# Side-chain swaps in a minibinder against a Psychrobacter acetyltransferase

The surface covered by the binder ran across several strands of the target, a neighbouring helix and the surrounding loops, mixing hydrophobic and charged side chains. The target was a possible ribosomal-protein-alanine acetyltransferase from Psychrobacter, and the binder had 63 residues, arranged as three helices and a tail.

Target sequence: MLAIKVLSTASVENHPIIQAVANIETVIQPQDAWGYQTIVELLAQDIIDLLAVYQSKKVVGYCLYQVVFEQAEILRIGTHPDYQRQGVASRIFARLEAELQAKQVESLLLEVRADNVPAIALYEQQAFAVIHKRKGYYHLLGQPAVDALIMQRVYN

Starting binder: EIRDILKGMTREELKKSLKEAIELAKEIYENISNSIDRSEAIIELLFLIKPYINVLYGSSSVV

Structure prediction before any mutation:
Amino acid sequence: MLAIKVLSTASVENHPIIQAVANIETVIQPQDAWGYQTIVELLAQDIIDLLAVYQSKKVVGYCLYQVVFEQAEILRIGTHPDYQRQGVASRIFARLEAELQAKQVESLLLEVRADNVPAIALYEQQAFAVIHKRKGYYHLLGQPAVDALIMQRVYN
Amino acid sequence: EIRDILKGMTREELKKSLKEAIELAKEIYENISNSIDRSEAIIELLFLIKPYINVLYGSSSVV
């Protein structure tokens, strides 16, 4: 049974959850991981929340997002590789919809690399559609530039 | 564009600027009238804030 907690602050009781999310970040994004201190600093902003998903007592998924009035944007989302294909992502999006609708949010945005075909397919299954493209947005020295897609899910 | 300018700032300047950008977004919101483009204007407030997060902490794109 998956359980969910939403954090708006980095209070002492939340330290273990924040550390667990930082650990997942290092597994799924080792070259661009958001560490413990980064997440603490982000949660200091009153527009940013962290959603964490548990299986039993272990954090297995998360979503860091910001809300600016009637619009929201995912900043980071992830599922531990050992727990993929177990409904964690779907549970994140379902709880996120409930949280955002309670705040009268009209839509949710995200930004994804255009070459990340599996992620784009997942977001399309969650009712996101591409609304904008930033040509050549991602590039590293010695690699071809990659576009950024802005995707949006509108809530009714 | 704005990312190149922000990359020239110190970490402390960026943290201050992030907080200021959030406060500015709240002030802009209070002055947005009921217009046809209200939703799009508010989405632009998200775009105002995000470059500071990206430069300060790294890419905020999903994977």

All structures were models, and their effects on binding were computed rather than measured. Each mutant was made from the best design so far and compared with it. Residues belong to the binder unless assigned to the target.

## A25G

A25, in helix 2, only grazed target F69. The A25G variant showed poorer predicted binding and was dropped. No reliable bound structure emerged, but glycine's flexibility may have loosened the helix.

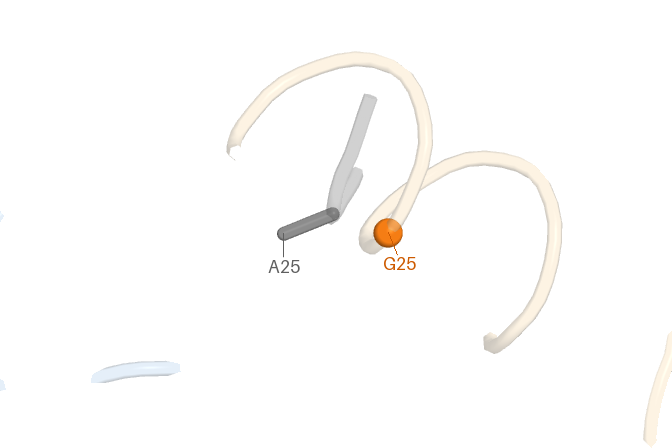
A25G, with the old side chain gray and the new one orange; target residues, blue in these close-ups, are too distant to appear here. The close-ups each come from a single predicted structure, whose polar contacts are dashed; only those that persist from model to model count as bonds in the text.

## R11L + K15E + I42V

R11 and K15, in helix 2, formed salt bridges with target E41, while I42, in helix 3, lay against target F69 and Q71. Swapping in all three left a weaker predicted binder, which was discarded. Its placement was uncertain. Removing two positive charges and adding a negative one near a glutamate was a plausible cost, though no swap was isolated.

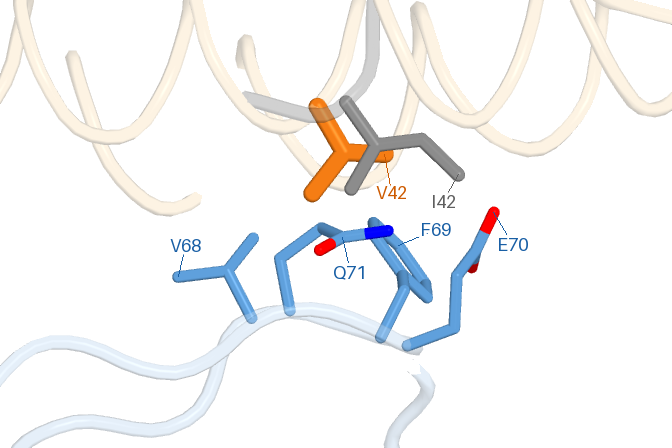
I42V with target V68, F69, E70 and Q71.

## I22L

I22, in helix 2, packed against target Q45 and I47. With I22L, the binder ended up binding worse in the model, so isoleucine stayed. Leucine reached only target I47, and the salt bridge from K26 to target D46 disappeared. The position of the side-chain branch apparently mattered, even at equal size.

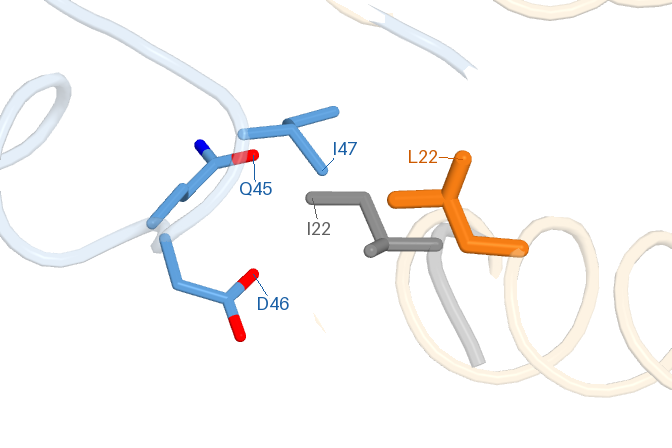
I22L with target Q45, D46 and I47.

## K50P + Y57S + G58K

In helix 3, K50 paired with target E73 and E111, and Y57 touched target W34, T38, E41 and L42. G58, in the tail, skimmed target D32 and W34. These swaps made the binder less sticky in the prediction and were rejected. No dependable complex was obtained. A helix-breaking proline, a lost aromatic ring or a crowded tail could each have contributed.

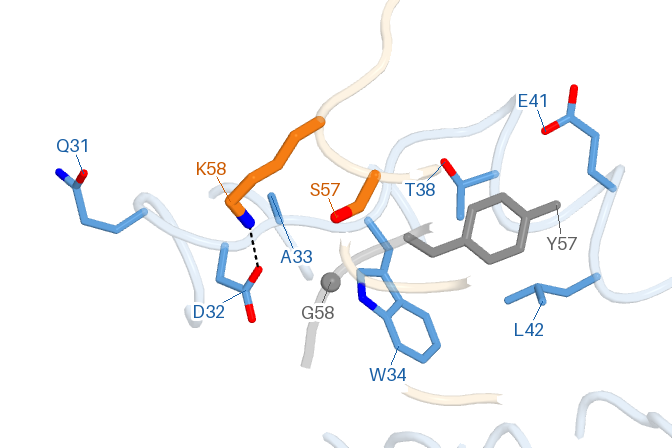
Y57S and G58K with the target surface around D32, W34, T38, E41 and L42.

## G58L

Here G58, lightly touching target D32 and W34, was changed alone. The G58L variant showed far poorer predicted binding and was dropped. It could not be placed confidently. Glycine may have allowed a turn or close approach that a larger residue could not.

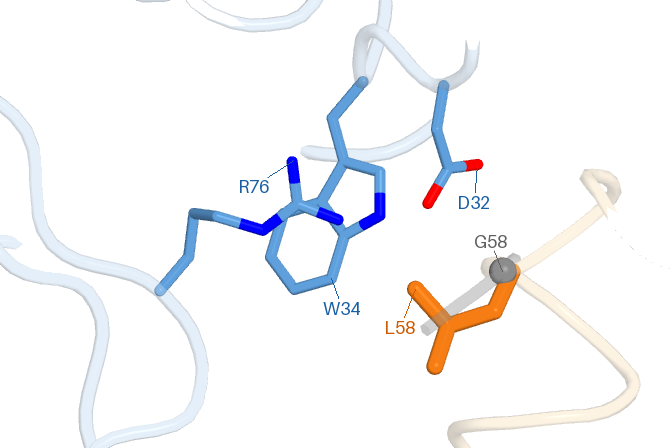
G58L with target D32, W34 and R76.

## P51D

P51 sat within helix 3 and had no consistent contact with the target. Swapping in aspartate gave a stronger predicted binder, which became the best design so far. D51 formed a salt bridge with target R134 and a hydrogen bond with target Y137, while F47 gained packing against target L109. Both the complementary charge and the removal of a proline from the helix probably helped.

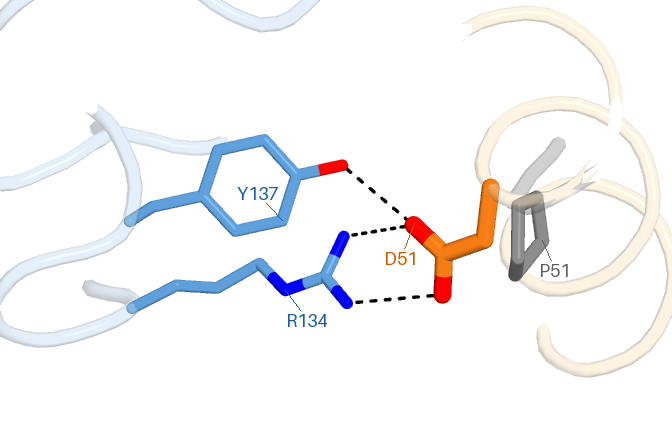
P51D with target R134 and Y137.

## I43Q

I43, in helix 3, rested on target Q71 and L109. As for I43Q, the modelled binder ended up binding worse, and the swap was not kept. Glutamine retained only target L109, and the hydrogen bonds from Y29 to target E70 and from S39 to target E106 were lost. A branched hydrophobic group seemed to seat the helix better than a flexible amide.

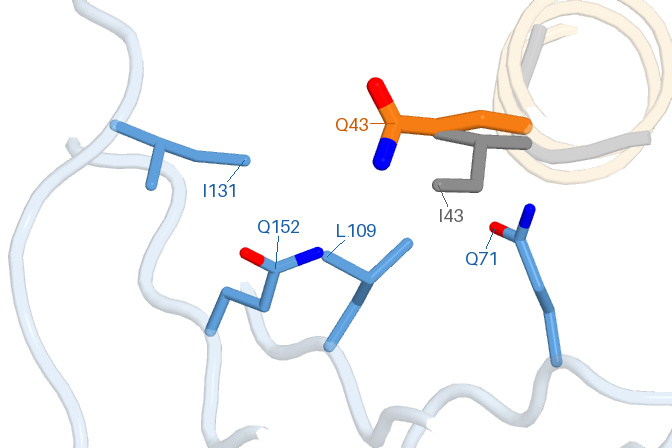
I43Q with target Q71, L109, I131 and Q152.

## I22Y + I42L + L46T

I22 touched target Q45 and I47, I42 touched target V68 and Q71, and L46, in helix 3, covered target Q66, V68, Q71 and A72. The combination lowered predicted affinity and was set aside. Y22 traded target Q45 for a hydrogen bond to target Q66, L42 moved to target E70, and T46 met target E73 and L109. Uncovering target V68 may have hurt, but the blame could not be assigned.

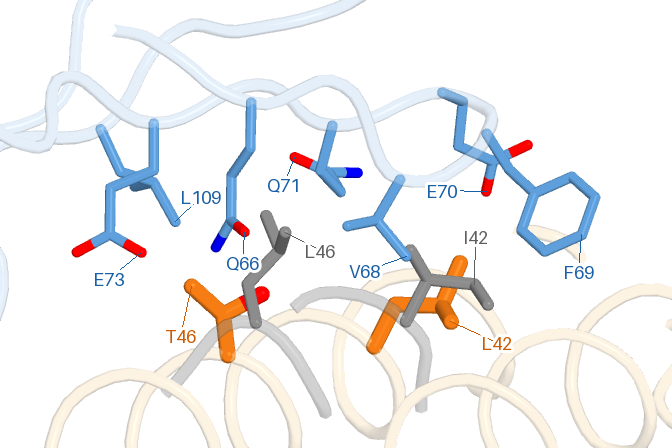
L46T and I42L with target Q66, V68, F69, E70, Q71, E73 and L109.

## Y57N

Y57 packed against target W34, T38 and L42 and hydrogen-bonded to target E41 and W34. The Y57N variant showed poorer predicted binding, so tyrosine remained. Asparagine still touched target W34 and T38 but lost the rest. It was probably too short to span a site suited to a broad ring with a polar tip.

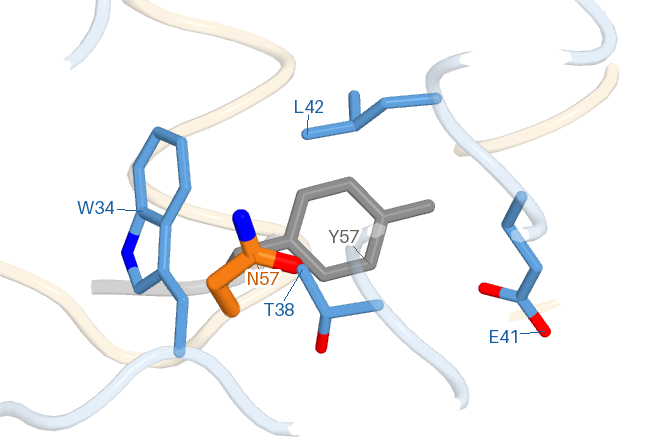
Y57N with target W34, T38, E41 and L42.

## R3L

R3, in helix 1, lay against target Y137 and hydrogen-bonded to it. Swapping in leucine left predicted binding about the same, and R3 was retained. Leucine preserved the packing without the hydrogen bonds, suggesting that those bonds added little at this stage.

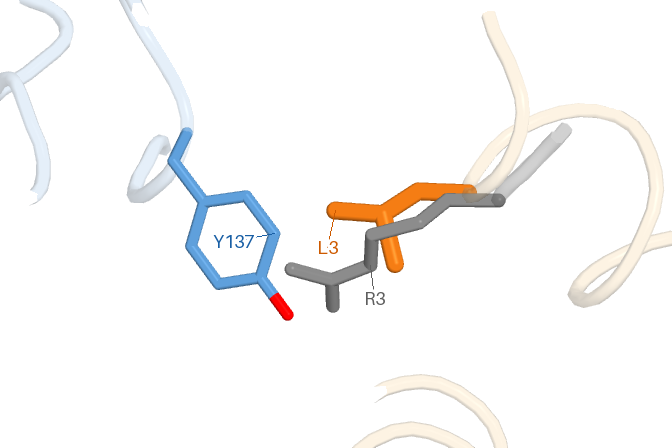
R3L with target Y137.

## N54F

N54, in helix 3, made a hydrogen bond to target Y137. With N54F, the binder ended up binding better in the model, and this mutant became the best design so far. F54 packed against target W34, and R3 gained a salt bridge with target E111. Covering the tryptophan with a nonpolar ring probably outweighed the lost hydrogen bond.

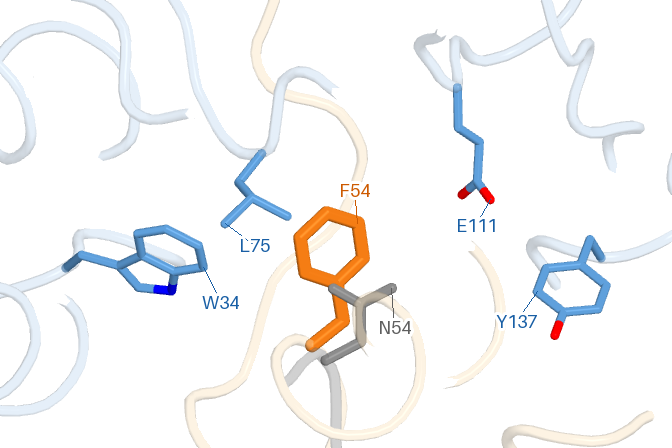
N54F with target W34, L75, E111 and Y137.

## A25Y

A25 now lay at the fringe of target V68 and F69. Tyrosine there weakened the predicted grip and was not adopted. It found no stable partner, and Y29 lost contact with target E70. Taken with A25G, this suggested a position suited to a small residue that supports the helix.

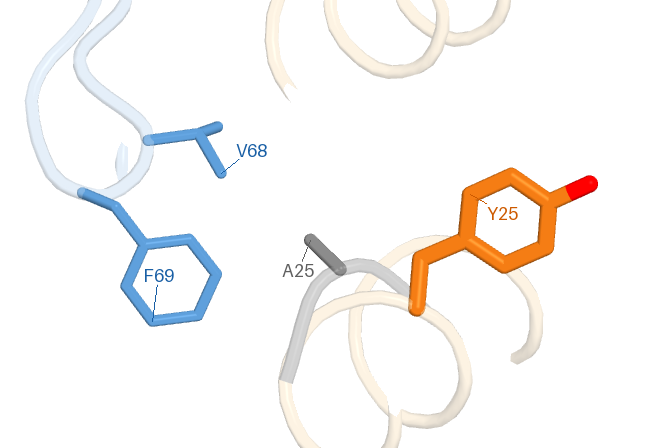
A25Y with target V68 and F69.

## I2V + E44S + S60F

I2, in helix 1, brushed target Y137, and E44, in helix 3, had no regular partner. The backbone of S60, in the tail, hydrogen-bonded to target D32. The triple variant showed much poorer predicted binding and was discarded. V2 and S44 made no lasting contacts. F60 reached target W34 and L75, but F47 lost target E73 and L109. The new ring may have displaced helix 3, although its effect was not isolated.

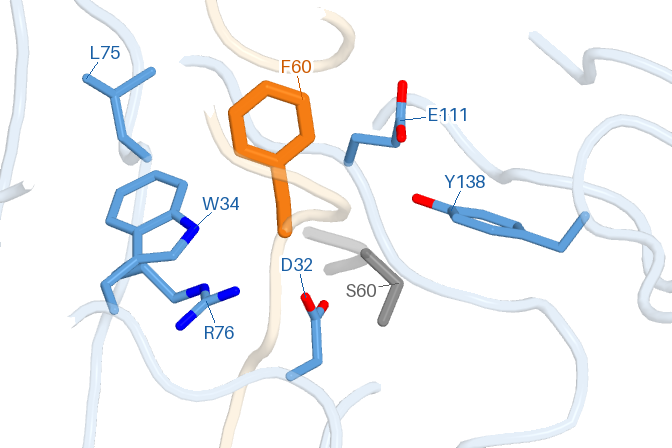
S60F with target D32, W34, L75, R76, E111 and Y138.

## I42L + S60P + V62N

I42 packed against target V68 and Q71. In the tail, S60 bonded through its backbone to target D32, and V62 touched target I77. Swapping in these three produced a stronger predicted binder, the new best design so far. L42 added target F69 to its contacts, P60 lay against target R76, and N62 made only glancing contact. Fuller packing or a stiffer tail could explain the gain. I42L had also appeared in an earlier, weaker mutant, so no single swap could take the credit.

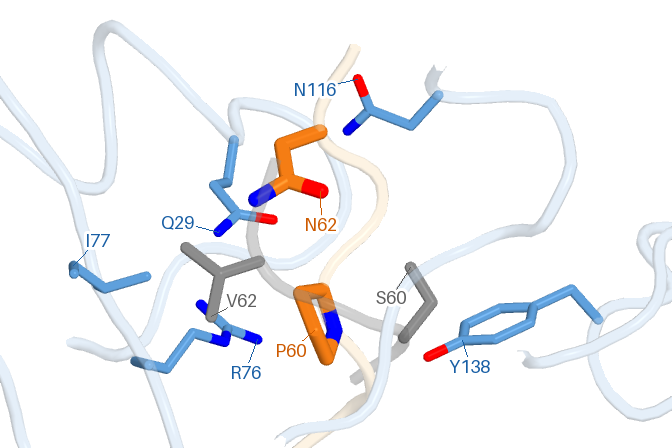
V62N and S60P with target Q29, R76, I77, N116 and Y138, the old binder laid onto the new pose.

## L18F + F47L + S59G

L18, in helix 2, had no persistent contact. F47, in helix 3, covered target E73, L109 and I150, and the S59 backbone bonded to target R76. This mutant ended up binding worse in the model and was dropped. F18 reached target Q45 and G59 added a bond to target D32, but L47 kept only target I150. Reduced coverage of the strands may have outweighed those additions.

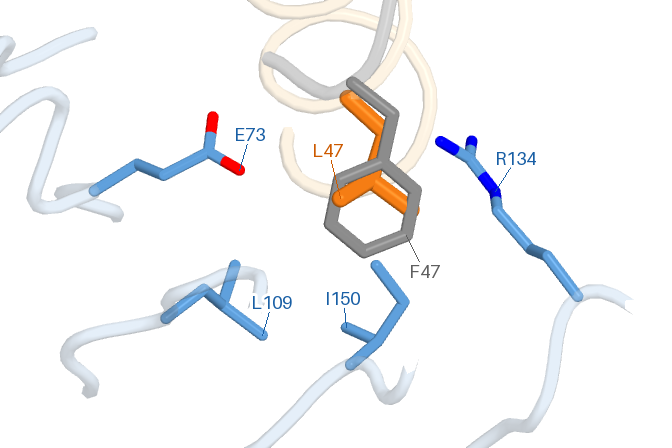
F47L with target E73, L109, R134 and I150.

## A41F

A41, in helix 3, made no sustained contact with the target. A41F rendered the binder far less sticky in the prediction and was rejected. Phenylalanine found no partner either, while I2, R3 and I22 lost contacts. The effect appeared indirect, perhaps a disturbance of packing between the binder's own helices.

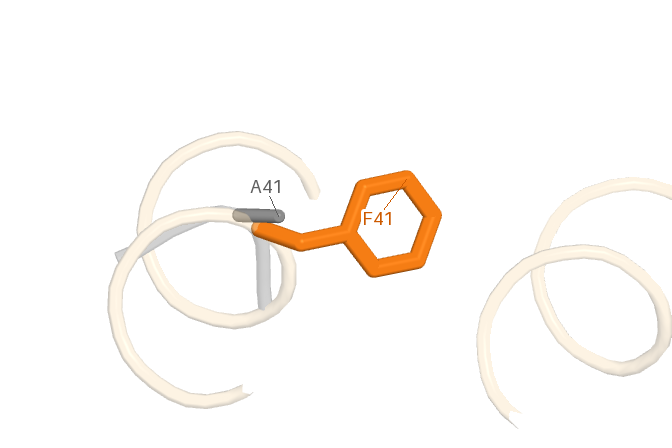
A41F, with no target residue near enough to be drawn.

## K50Y + F54Y + Y57S

K50 formed salt bridges with target E73 and E111, F54 lay on target W34, and Y57 spanned target W34, T38, E41 and L42. The variant showed far poorer predicted binding and was not kept. The binder shifted on the target. Y50 packed without salt bridges, Y54 left target W34, and S57 retained only that tryptophan. Lost charge pairing and aromatic packing probably both contributed.

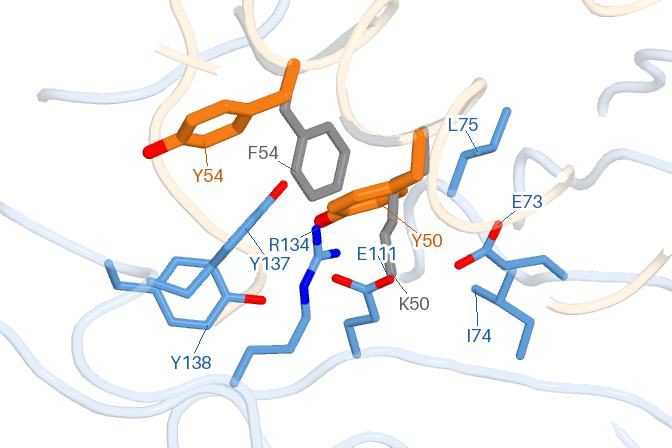
K50Y and F54Y with target E73, I74, L75, E111, R134, Y137 and Y138.

## Y29F

Y29, in helix 2, packed against target F69 and E70. Swapping in phenylalanine left a much weaker predicted binder, so tyrosine stayed. F29 held only target F69, and S39 lost its hydrogen bond to target Q71. The hydroxyl may have suited this polar edge, but its earlier bond to target E70 was already absent, and the contacts did not fully explain so large a loss.

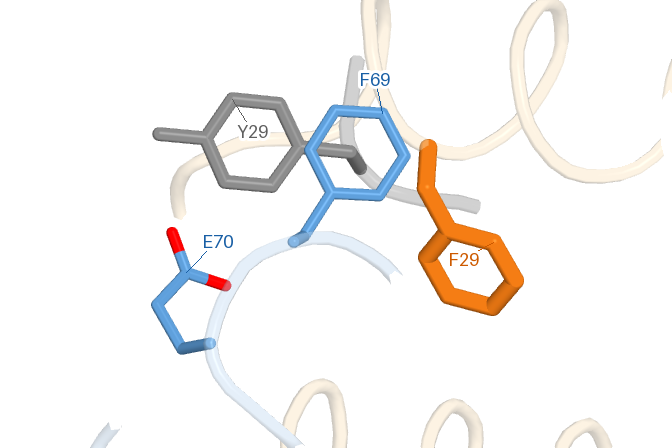
Y29F with target F69 and E70.

## E1L + L46R + K50S

E1, at the amino terminus, touched target Y137. L46 covered target Q66, V68, Q71, A72 and E73, and K50 paired with target E73 and E111. This mutant ended up binding far worse in the model and was discarded. L1 kept its contact. R46 formed a salt bridge with target E73 but left target Q66 and A72, while S50 offered only a hydrogen bond to target E73. Relocating the positive charge apparently could not replace the original leucine and lysine.

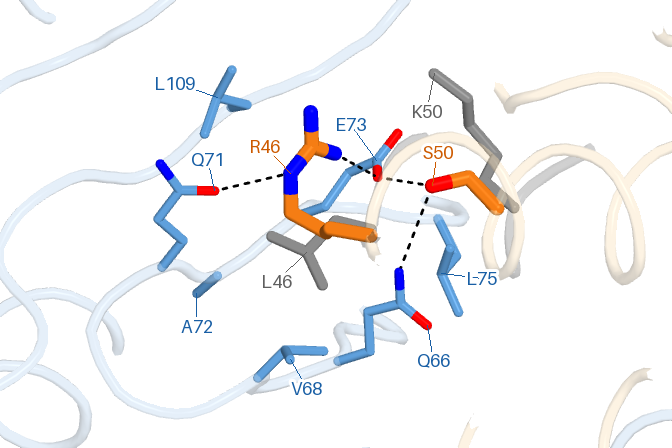
L46R and K50S with target Q66, V68, Q71, A72, E73, L75 and L109.

## The final design

The best design overall carried I42L + P51D + N54F + S60P + V62N. It was predicted to bind far better than the starting design, with a confidently modelled interface.

Final binder: EIRDILKGMTREELKKSLKEAIELAKEIYENISNSIDRSEALIELLFLIKDYIFVLYGSPSNV

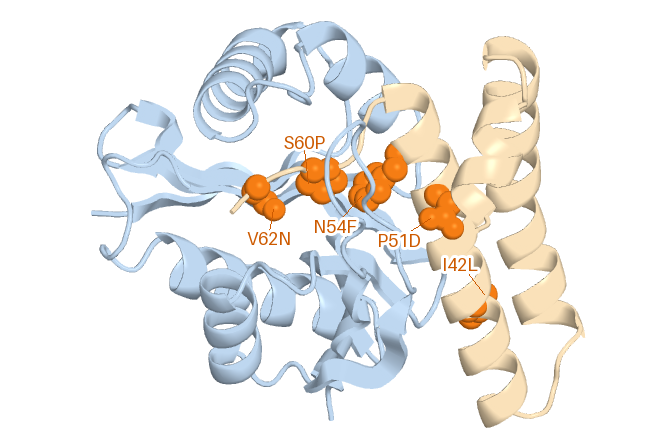
The final complex, with the target pale blue, the binder pale orange and the side chains that differ from the start as orange spheres.

## What this target wants from a binder

The predictions favored helix 3 as the core of the interface, with hydrophobic L42, I43, L46 and F47 covering the strands around target V68, Q71 and L109. Beside them, positive K50 met target E73 and E111, and negative D51 met target R134. Aromatic F54 and Y57, together with I53, covered target W34. Support for positions 43, 51, 54 and 57 came from single swaps, whereas that for 42, 46, 47 and 50 rested on contacts and combined swaps.

On helix 2, the models preferred isoleucine at 22 against target Q45 and I47, alanine at 25, and tyrosine at 29 beside target F69 and E70. In the tail, they favored glycine at 58 and accommodated proline at 60. Position 3 tolerated leucine when tested.

The predictions argued against bulky residues at 25, 41 and 58, glycine at 25, proline within helix 3, and polar replacements that reduced packing at 43 or 57. New contacts were generally a poor bargain when they came at the expense of packing along helix 3.